# Fitting a helical minibinder to a Streptomyces PLAT domain-containing protein

The surface covered by the binder is a patchwork of strands, loops and helical segments on a PLAT domain-containing protein from Streptomyces. It mixes aromatic rings and prolines with polar and charged side chains.

Target sequence: MAEITKVNVQLITATESEANVGGWVYVSIAGREFSLDADHNDFEPGDNFTYTFGEGSNVLYADRNDPRFPALDTDDLDRYPVYLRYEPPGSEPNESWCLERVIVTVNPGGEFTARYDNLRLAGSAANQKIWLGQRYGKAVNLRRV

Starting minibinder, 63 residues: GEELEKSLKELKKYAKKFIEAAEKLIEVLESGNYSEKEKSKAKHDYTFDLPFLIAIIDFILKQ

Predicted structure:
Amino acid sequence: MAEITKVNVQLITATESEANVGGWVYVSIAGREFSLDADHNDFEPGDNFTYTFGEGSNVLYADRNDPRFPALDTDDLDRYPVYLRYEPPGSEPNESWCLERVIVTVNPGGEFTARYDNLRLAGSAANQKIWLGQRYGKAVNLRRV
Amino acid sequence: GEELEKSLKELKKYAKKFIEAAEKLIEVLESGNYSEKEKSKAKHDYTFDLPFLIAIIDFILKQ
Repeated sequence: MAEITKVNVQLITATESEANVGGWVYVSIAGREFSLDADHNDFEPGDNFTYTFGEGSNVLYADRNDPRFPALDTDDLDRYPVYLRYEPPGSEPNESWCLERVIVTVNPGGEFTARYDNLRLAGSAANQKIWLGQRYGKAVNLRRV
Repeated sequence: GEELEKSLKELKKYAKKFIEAAEKLIEVLESGNYSEKEKSKAKHDYTFDLPFLIAIIDFILKQ
């Protein structure tokens, strides 16, 4: 087992997605949700951005978005589901977001590296995209690869 | 130990931050003078800060 010191989340928003989508996107790792919020125009159509938590962080509220405190360890990766969740804004309940790709890498390039993916999104075909929102479901589960 | 002492110090800090987030959420929900963006952020801060505080407490209790 090892402490979790860094998490990378590569997120690709499909070109079909609406511009200026509101709401919040989270990834859950080792029983804790992290907010995908950066000084970046998040979730725009065609966007391809890697959110980094912990060491080398590029996210807002980095102190609350830090896997190093409270400490998480790699044993908890197998005890809790890893998922992505989209919460649409309350003022726009029909708002939806089209996810093309999400790849989570825990402790990249280090000891006890773990990678999570979703096989339905692991291709390049247009039909391998998923809509998230109030009417589509809000979450996508990931599997260790 | 040093790890426990650090965690207790952070508990105090983030308990205060959680109370502030809860107070802001109440203010935002009771007032008609806040934008939808401000309401969304207040909700996010509250719902994000509470599980974080619980995670700190859980870590301390496992020591």

On the target, strands supply Trp24, Tyr26 and the stretch from Arg32 to Ser35. Helices carry Asp63, Arg64 and Asp76, while the loop residues include Tyr61, Phe69, Pro70, Pro89 and Glu95.

Every structure and every effect on binding here was computed with a prediction model rather than measured. Each candidate was made from the best design so far, called the parent, and compared with it. Swaps always refer to binder residues.

## Candidate 1: I56Y+F59M

The predicted effect of I56Y+F59M on binding was detrimental. In helix 2, a branched hydrocarbon became a phenol and an aromatic ring became a flexible thioether. Neither parent nor candidate could be placed reliably on the target, so contacts could not explain the loss.

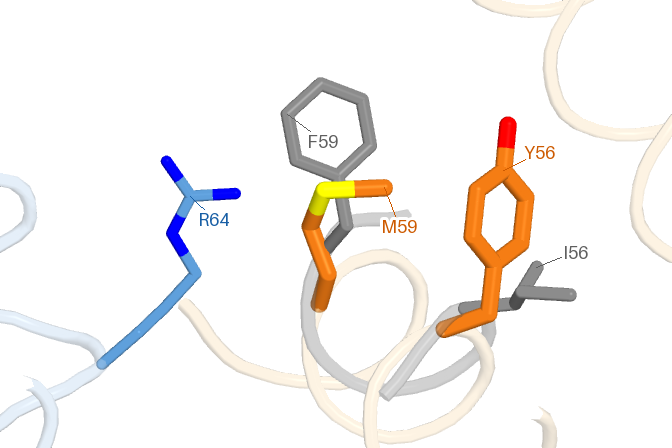
I56Y+F59M near target Arg64, with the old binder laid onto the new pose, old side chains in gray, new ones in orange and the target in blue. Throughout, dashed lines are the polar contacts of just the one model drawn; the text follows the consensus of the predictions, so the two can differ.

## Candidate 2: E36H+S40Y

With E36H+S40Y, computed binding came out weaker than for the parent. The swaps removed a negative charge and enlarged a small side chain about one turn further along helix 2. The binder's placement remained uncertain.

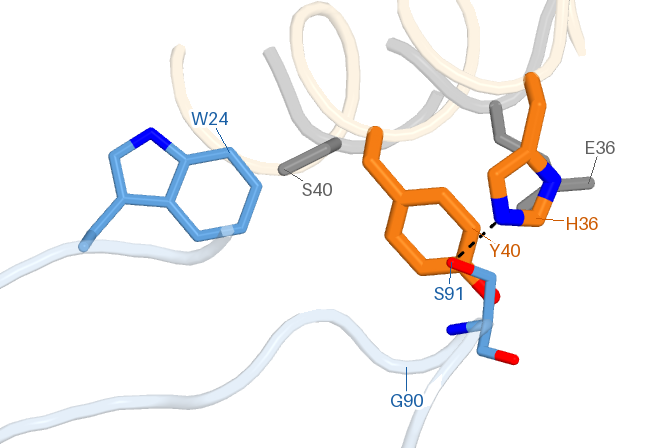
E36H+S40Y with target Trp24, Gly90 and Ser91.

## Candidate 3: E36H+S40F

Introduced into the parent, E36H+S40F produced a predicted loss in binding. Phenylalanine lacks tyrosine's hydroxyl, but it gave no dependable pose either. Because both rings arrived with E36H, their own effects could not be separated out.

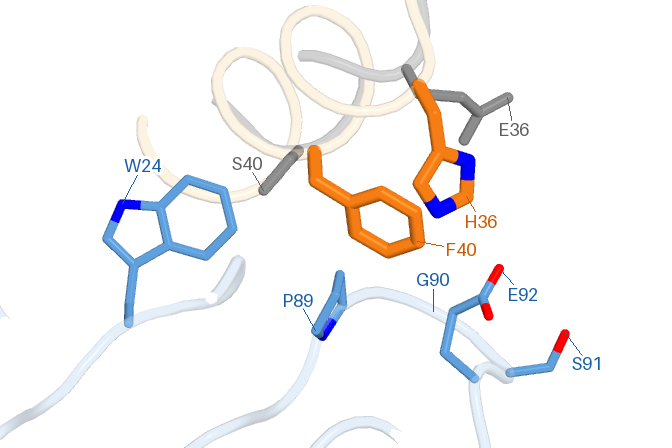
E36H+S40F with target Trp24 and Pro89 through Glu92.

## Candidate 4: D49L+I56Y

With D49L+I56Y engineered into the binder, the target was expected to find it a looser partner. Helix 2 traded a carboxylate for a hydrocarbon and an isoleucine for a larger ring. The modelled complex was too uncertain to show why this fared worse.

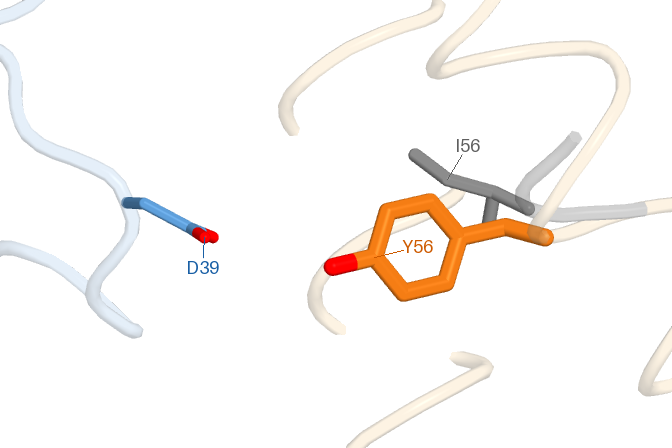
I56Y near target Asp39, with the old binder laid onto the new pose.

## Candidate 5: D45G

With D45G, the design ranked below the parent in predicted binding. No trustworthy contacts were available for either. Glycine removes the side chain and tends to destabilize helices, and either change may have mattered in helix 2.

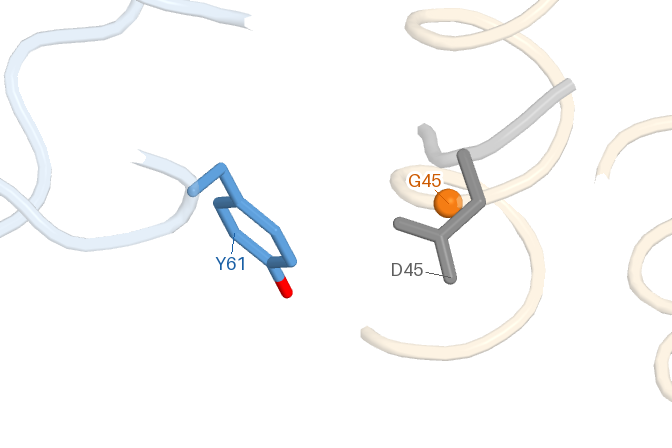
D45G with target Tyr61.

## Candidate 6: F48V+A55R

The model indicated that F48V+A55R weakened the interface. On helix 2, a broad ring shrank to valine and a methyl group grew into a long, charged side chain. Without a settled pose, the cause stayed open.

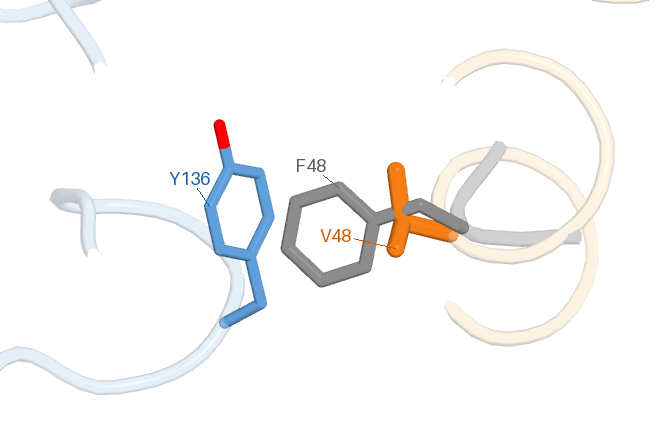
F48V near target Tyr136, with the old binder laid onto the new pose.

## Candidate 7: E36K+F48L

The computed effect of E36K+F48L on binding was unfavorable. One helix 2 swap reversed a charge, while the other kept hydrophobicity but gave up an aromatic face. Again there were no reliable contacts to interpret.

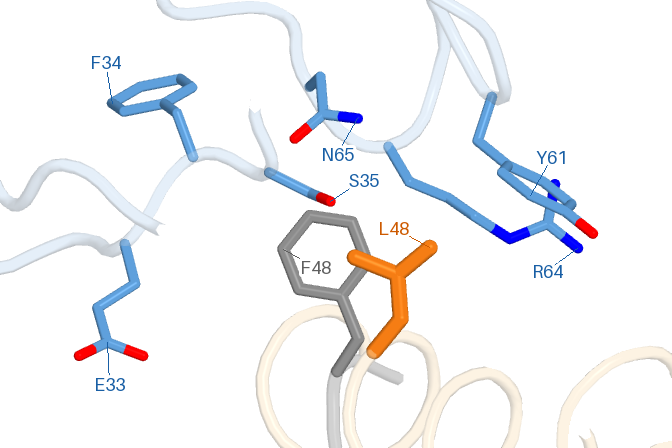
F48L with target Glu33, Phe34, Ser35, Tyr61, Arg64 and Asn65.

## Candidate 8: E36Y

With E36Y, predicted binding came out about equal to the parent's. The original glutamate had no assignable contacts, whereas the tyrosine, early in helix 2, lay against target Pro89 and hydrogen-bonded to its backbone. These plausible contacts brought no clear advantage, and the starting design remained the parent.

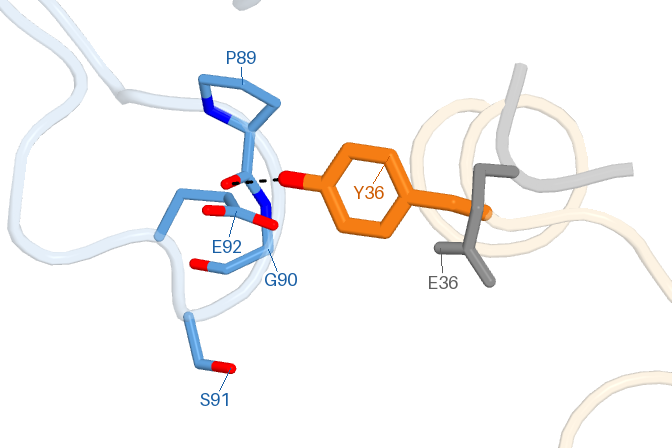
E36Y with target Pro89, Gly90, Ser91 and Glu92.

## Candidate 9: S7A+D49N

Introducing S7A+D49N produced a loss in modelled binding. The swaps removed a hydroxyl from helix 1 and a negative charge from helix 2. The pose was unresolved, and neither swap could be singled out.

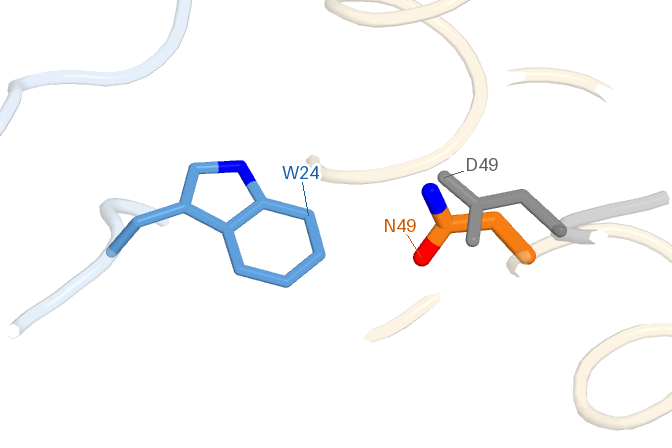
D49N near target Trp24, with the old binder laid onto the new pose.

## Candidate 10: H44I+F59Y

Engineering in H44I+F59Y made the binder a looser partner in the prediction. Helix 2 lost an imidazole capable of hydrogen bonding and gained a hydroxyl near its end. Its position on the target was too doubtful to supply an explanation.

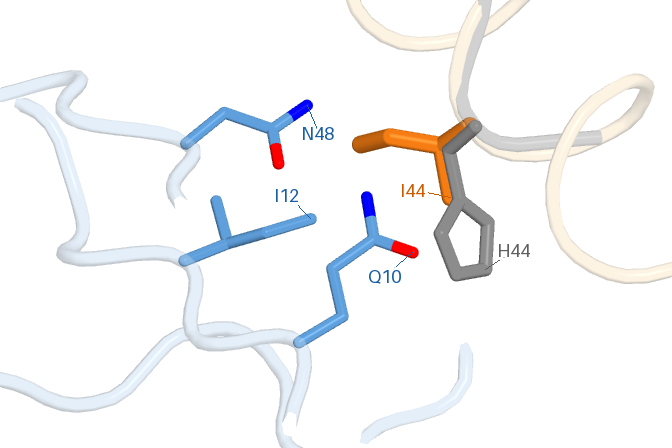
H44I near target Gln10, Ile12 and Asn48, with the old binder laid onto the new pose.

## Candidate 11: K17V+F59Y

With K17V+F59Y, the design ranked above the parent in predicted binding. Unlike the parent, it took up a well-defined pose. Binder Tyr59 on helix 2 rested against target Pro70, while Val17 on helix 1 only grazed target Arg64.

Aromatic rings pack well against proline, and removing a lysine near an arginine may have eased repulsion. Neither swap was tested alone, so the credit belonged to the pair. Both were carried forward in the new parent.

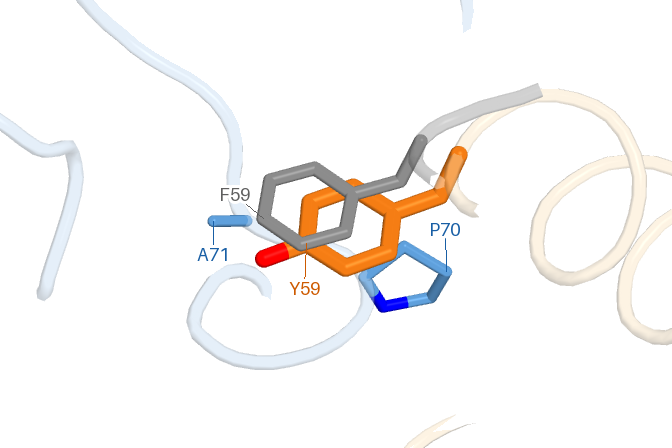
F59Y with target Pro70 and Ala71.

## Candidate 12: S40L

According to the model, S40L greatly weakened the interface. In the parent, binder Ser40 hydrogen-bonded to target Trp24 through both backbone and side chain. With leucine, the defined pose disappeared, suggesting that this spot suited a small polar residue.

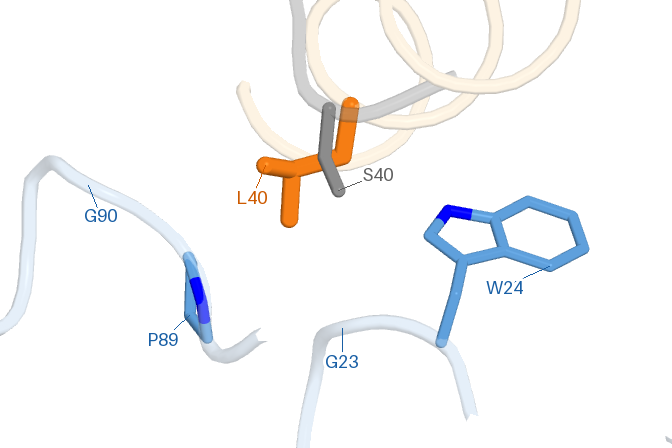
S40L with target Gly23, Trp24, Pro89 and Gly90.

## Candidate 13: K41I+F48W

The predicted effect of K41I+F48W on binding was strongly detrimental. Binder Lys41 had lain against target Trp24 and hydrogen-bonded to Tyr61. Binder Phe48 had nestled among target Tyr26, Phe34, Ser35, Tyr61, Arg64 and Asn65.

The candidate could not be placed with confidence. Isoleucine's side chain cannot hydrogen-bond, and tryptophan may have fitted poorly where phenylalanine sat, but their shares of the loss were unknown.

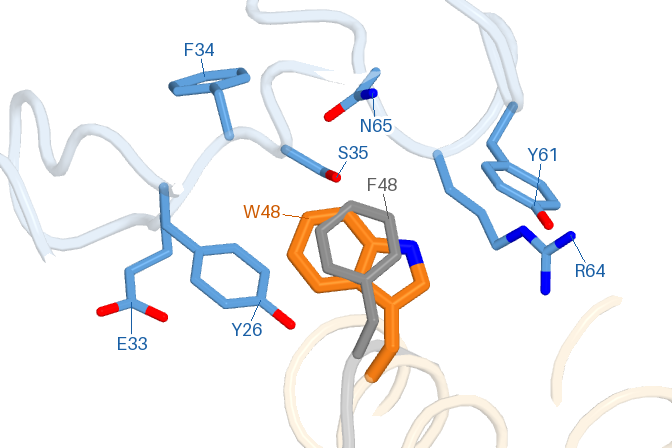
F48W with target residues including Tyr26, Phe34, Ser35, Tyr61, Arg64 and Asn65.

## Candidate 14: E10Y+D45I

With E10Y+D45I, computed binding came out far weaker than for the parent. Binder Glu10 on helix 1 had touched target Phe69, and binder Asp45 had hydrogen-bonded to target Tyr61. No reliable pose survived. Together with D45G, this suggested a need for a hydrogen-bond acceptor at position 45, although the new tyrosine may also have hurt.

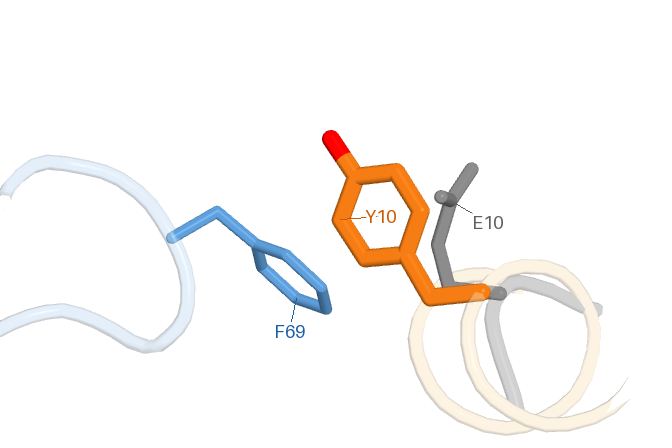
E10Y near target Phe69, with the variant laid onto the earlier design's pose.

## Candidate 15: S40W+H44R

Introduced into the parent, S40W+H44R produced a large predicted loss in binding. Binder Ser40 had bonded to target Trp24, while binder His44 sat among target Trp24, Tyr26 and Tyr61 and hydrogen-bonded to Tyr26. The placement became uncertain, perhaps because the larger side chains crowded this aromatic patch.

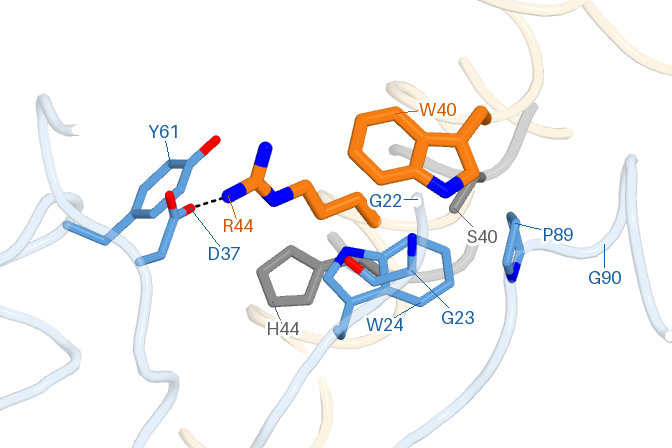
S40W+H44R with target residues including Trp24, Asp37, Tyr61 and Pro89.

## Candidate 16: Y59S

With Y59S built in, the target was expected to find the binder a looser partner. Binder Tyr59 had covered target Pro70, and the serine version had no dependable pose. This single swap supported the inference that ring packing against the proline was useful.

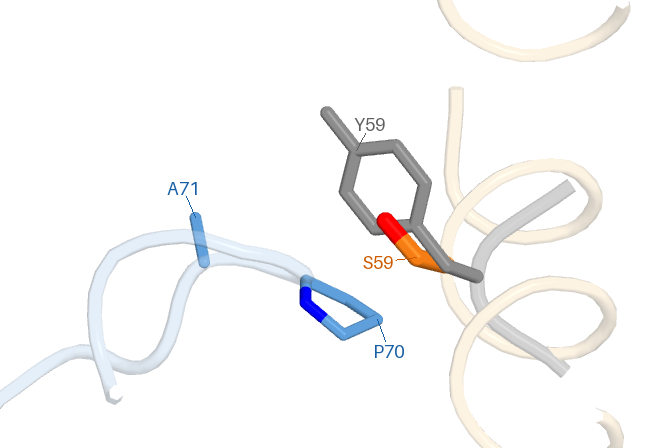
Y59S with target Pro70 and Ala71.

## Candidate 17: P51N

With P51N, the design ranked above the parent as a predicted binder. Neither residue at position 51 made steady contact with the target, and binder Phe48 lost its packing against target Tyr26, so contacts did not explain the gain. Proline lacks the backbone NH needed for helical hydrogen bonding, and replacing it may have relaxed helix 2. This candidate became the parent.

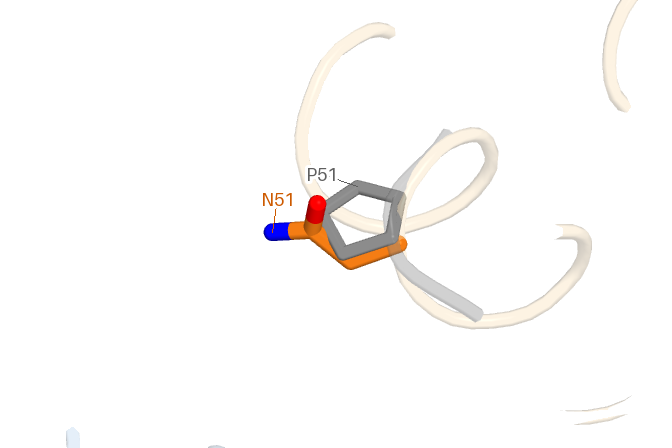
P51N, with no target residue close enough to be drawn.

## Candidate 18: E36K+L61E

The model indicated that E36K+L61E strengthened the interface. Binder Glu36 had only brushed target Gly90 and Ser91, whereas Lys36 leaned on target Pro89 and formed a salt bridge with Glu95. Binder position 61, late in helix 2, had no steady target contact before or after. Elsewhere, binder His44 switched its hydrogen bond from target Tyr26 to Ser35, and binder Phe48 lost its packing against target Phe34.

A positive charge beside an acidic loop was a plausible reason for the gain. However, E36K was never isolated, and it had fared worse when paired with F48L in the starting design. E36K and L61E were both carried forward.

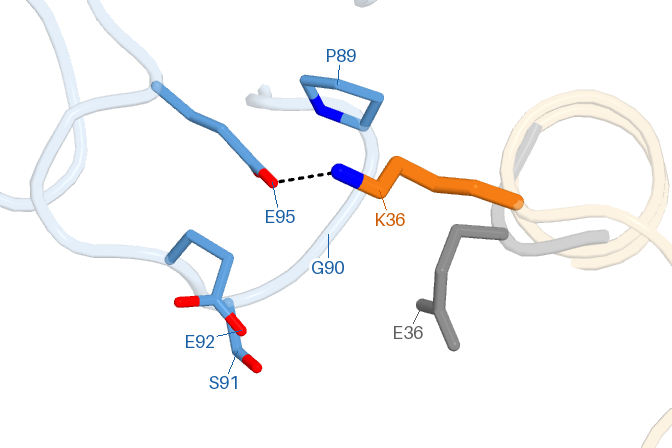
E36K with target Pro89 through Glu92, and Glu95.

## Candidate 19: S40I

The computed effect of S40I on binding was strongly detrimental. Isoleucine kept the serine's packing against target Pro89 but lost the hydrogen bond to target Trp24. The salt bridge between binder Lys36 and target Glu95 also disappeared. As with leucine, added bulk and a missing hydroxyl were likely causes, here apparently disturbing a contact one helical turn away. The parent was retained.

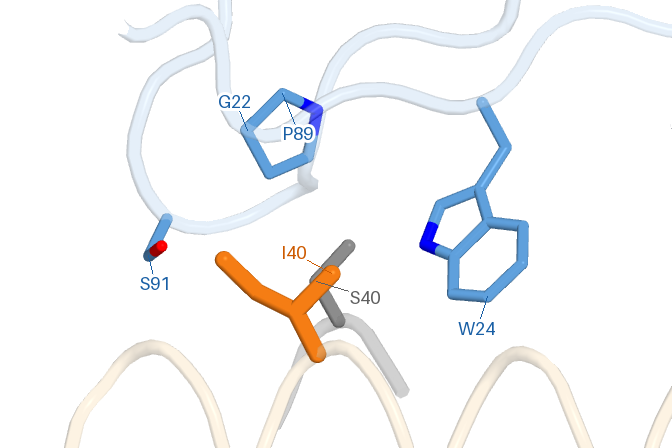
S40I with target Gly22, Trp24, Pro89 and Ser91.

## The resulting design: K17V+E36K+P51N+F59Y+L61E

Candidate 18 was the best overall. It ranked far above the starting design in predicted binding, and its interface was modelled with confidence.

Final sequence: GEELEKSLKELKKYAKVFIEAAEKLIEVLESGNYSKKEKSKAKHDYTFDLNFLIAIIDYIEKQ

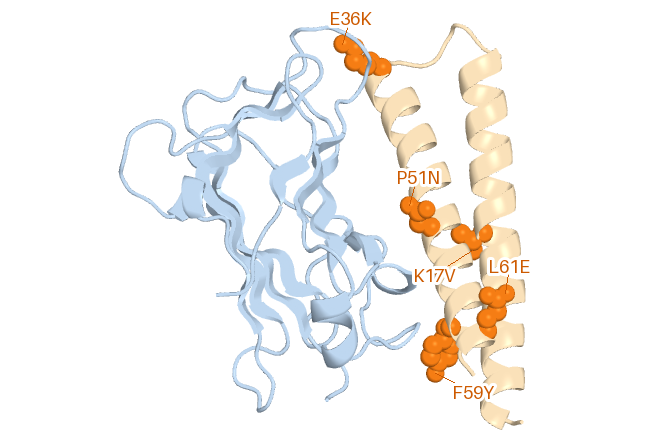
The whole final complex, with the target in pale blue, the binder in pale orange and side chains that differ from the start as orange spheres.

## What this target wants from a binder

The predictions favored an interface carried mainly by helix 2. Near its beginning, positively charged Lys36 paired with target Glu95, and small, polar Ser40 fitted against target Trp24 and Pro89. Next came side chains able both to pack and to hydrogen-bond: binder Lys41, His44 and Asp45 together engaged target Trp24, Tyr26, Ser35 and Tyr61.

Further along, the favored surface was largely hydrophobic. Binder Phe48 lay among target Ser35, Tyr61, Arg64 and Asn65, while binder Phe52, Ala55, Ile56 and aromatic Tyr59 covered the target's Phe69 and Pro70 loop. Salt bridges joined binder Asp49 to target Arg64 and binder Lys62 to target Asp76. From helix 1, Glu10 met target Phe69 and Tyr14 hydrogen-bonded to target Asp63. Binder positions 14, 52 and 62 were never varied, so their roles rested on the modelled structure alone.

The predictions argued most clearly against bulky hydrophobic residues at binder position 40. They also disfavored glycine at 45 and serine at 59, and preferred asparagine to a mid-helix proline at 51. Replacing binder Lys41, His44, Phe48, Asp49 or Ile56 always accompanied weaker predicted binding, though only in paired swaps, which made keeping them the cautious choice.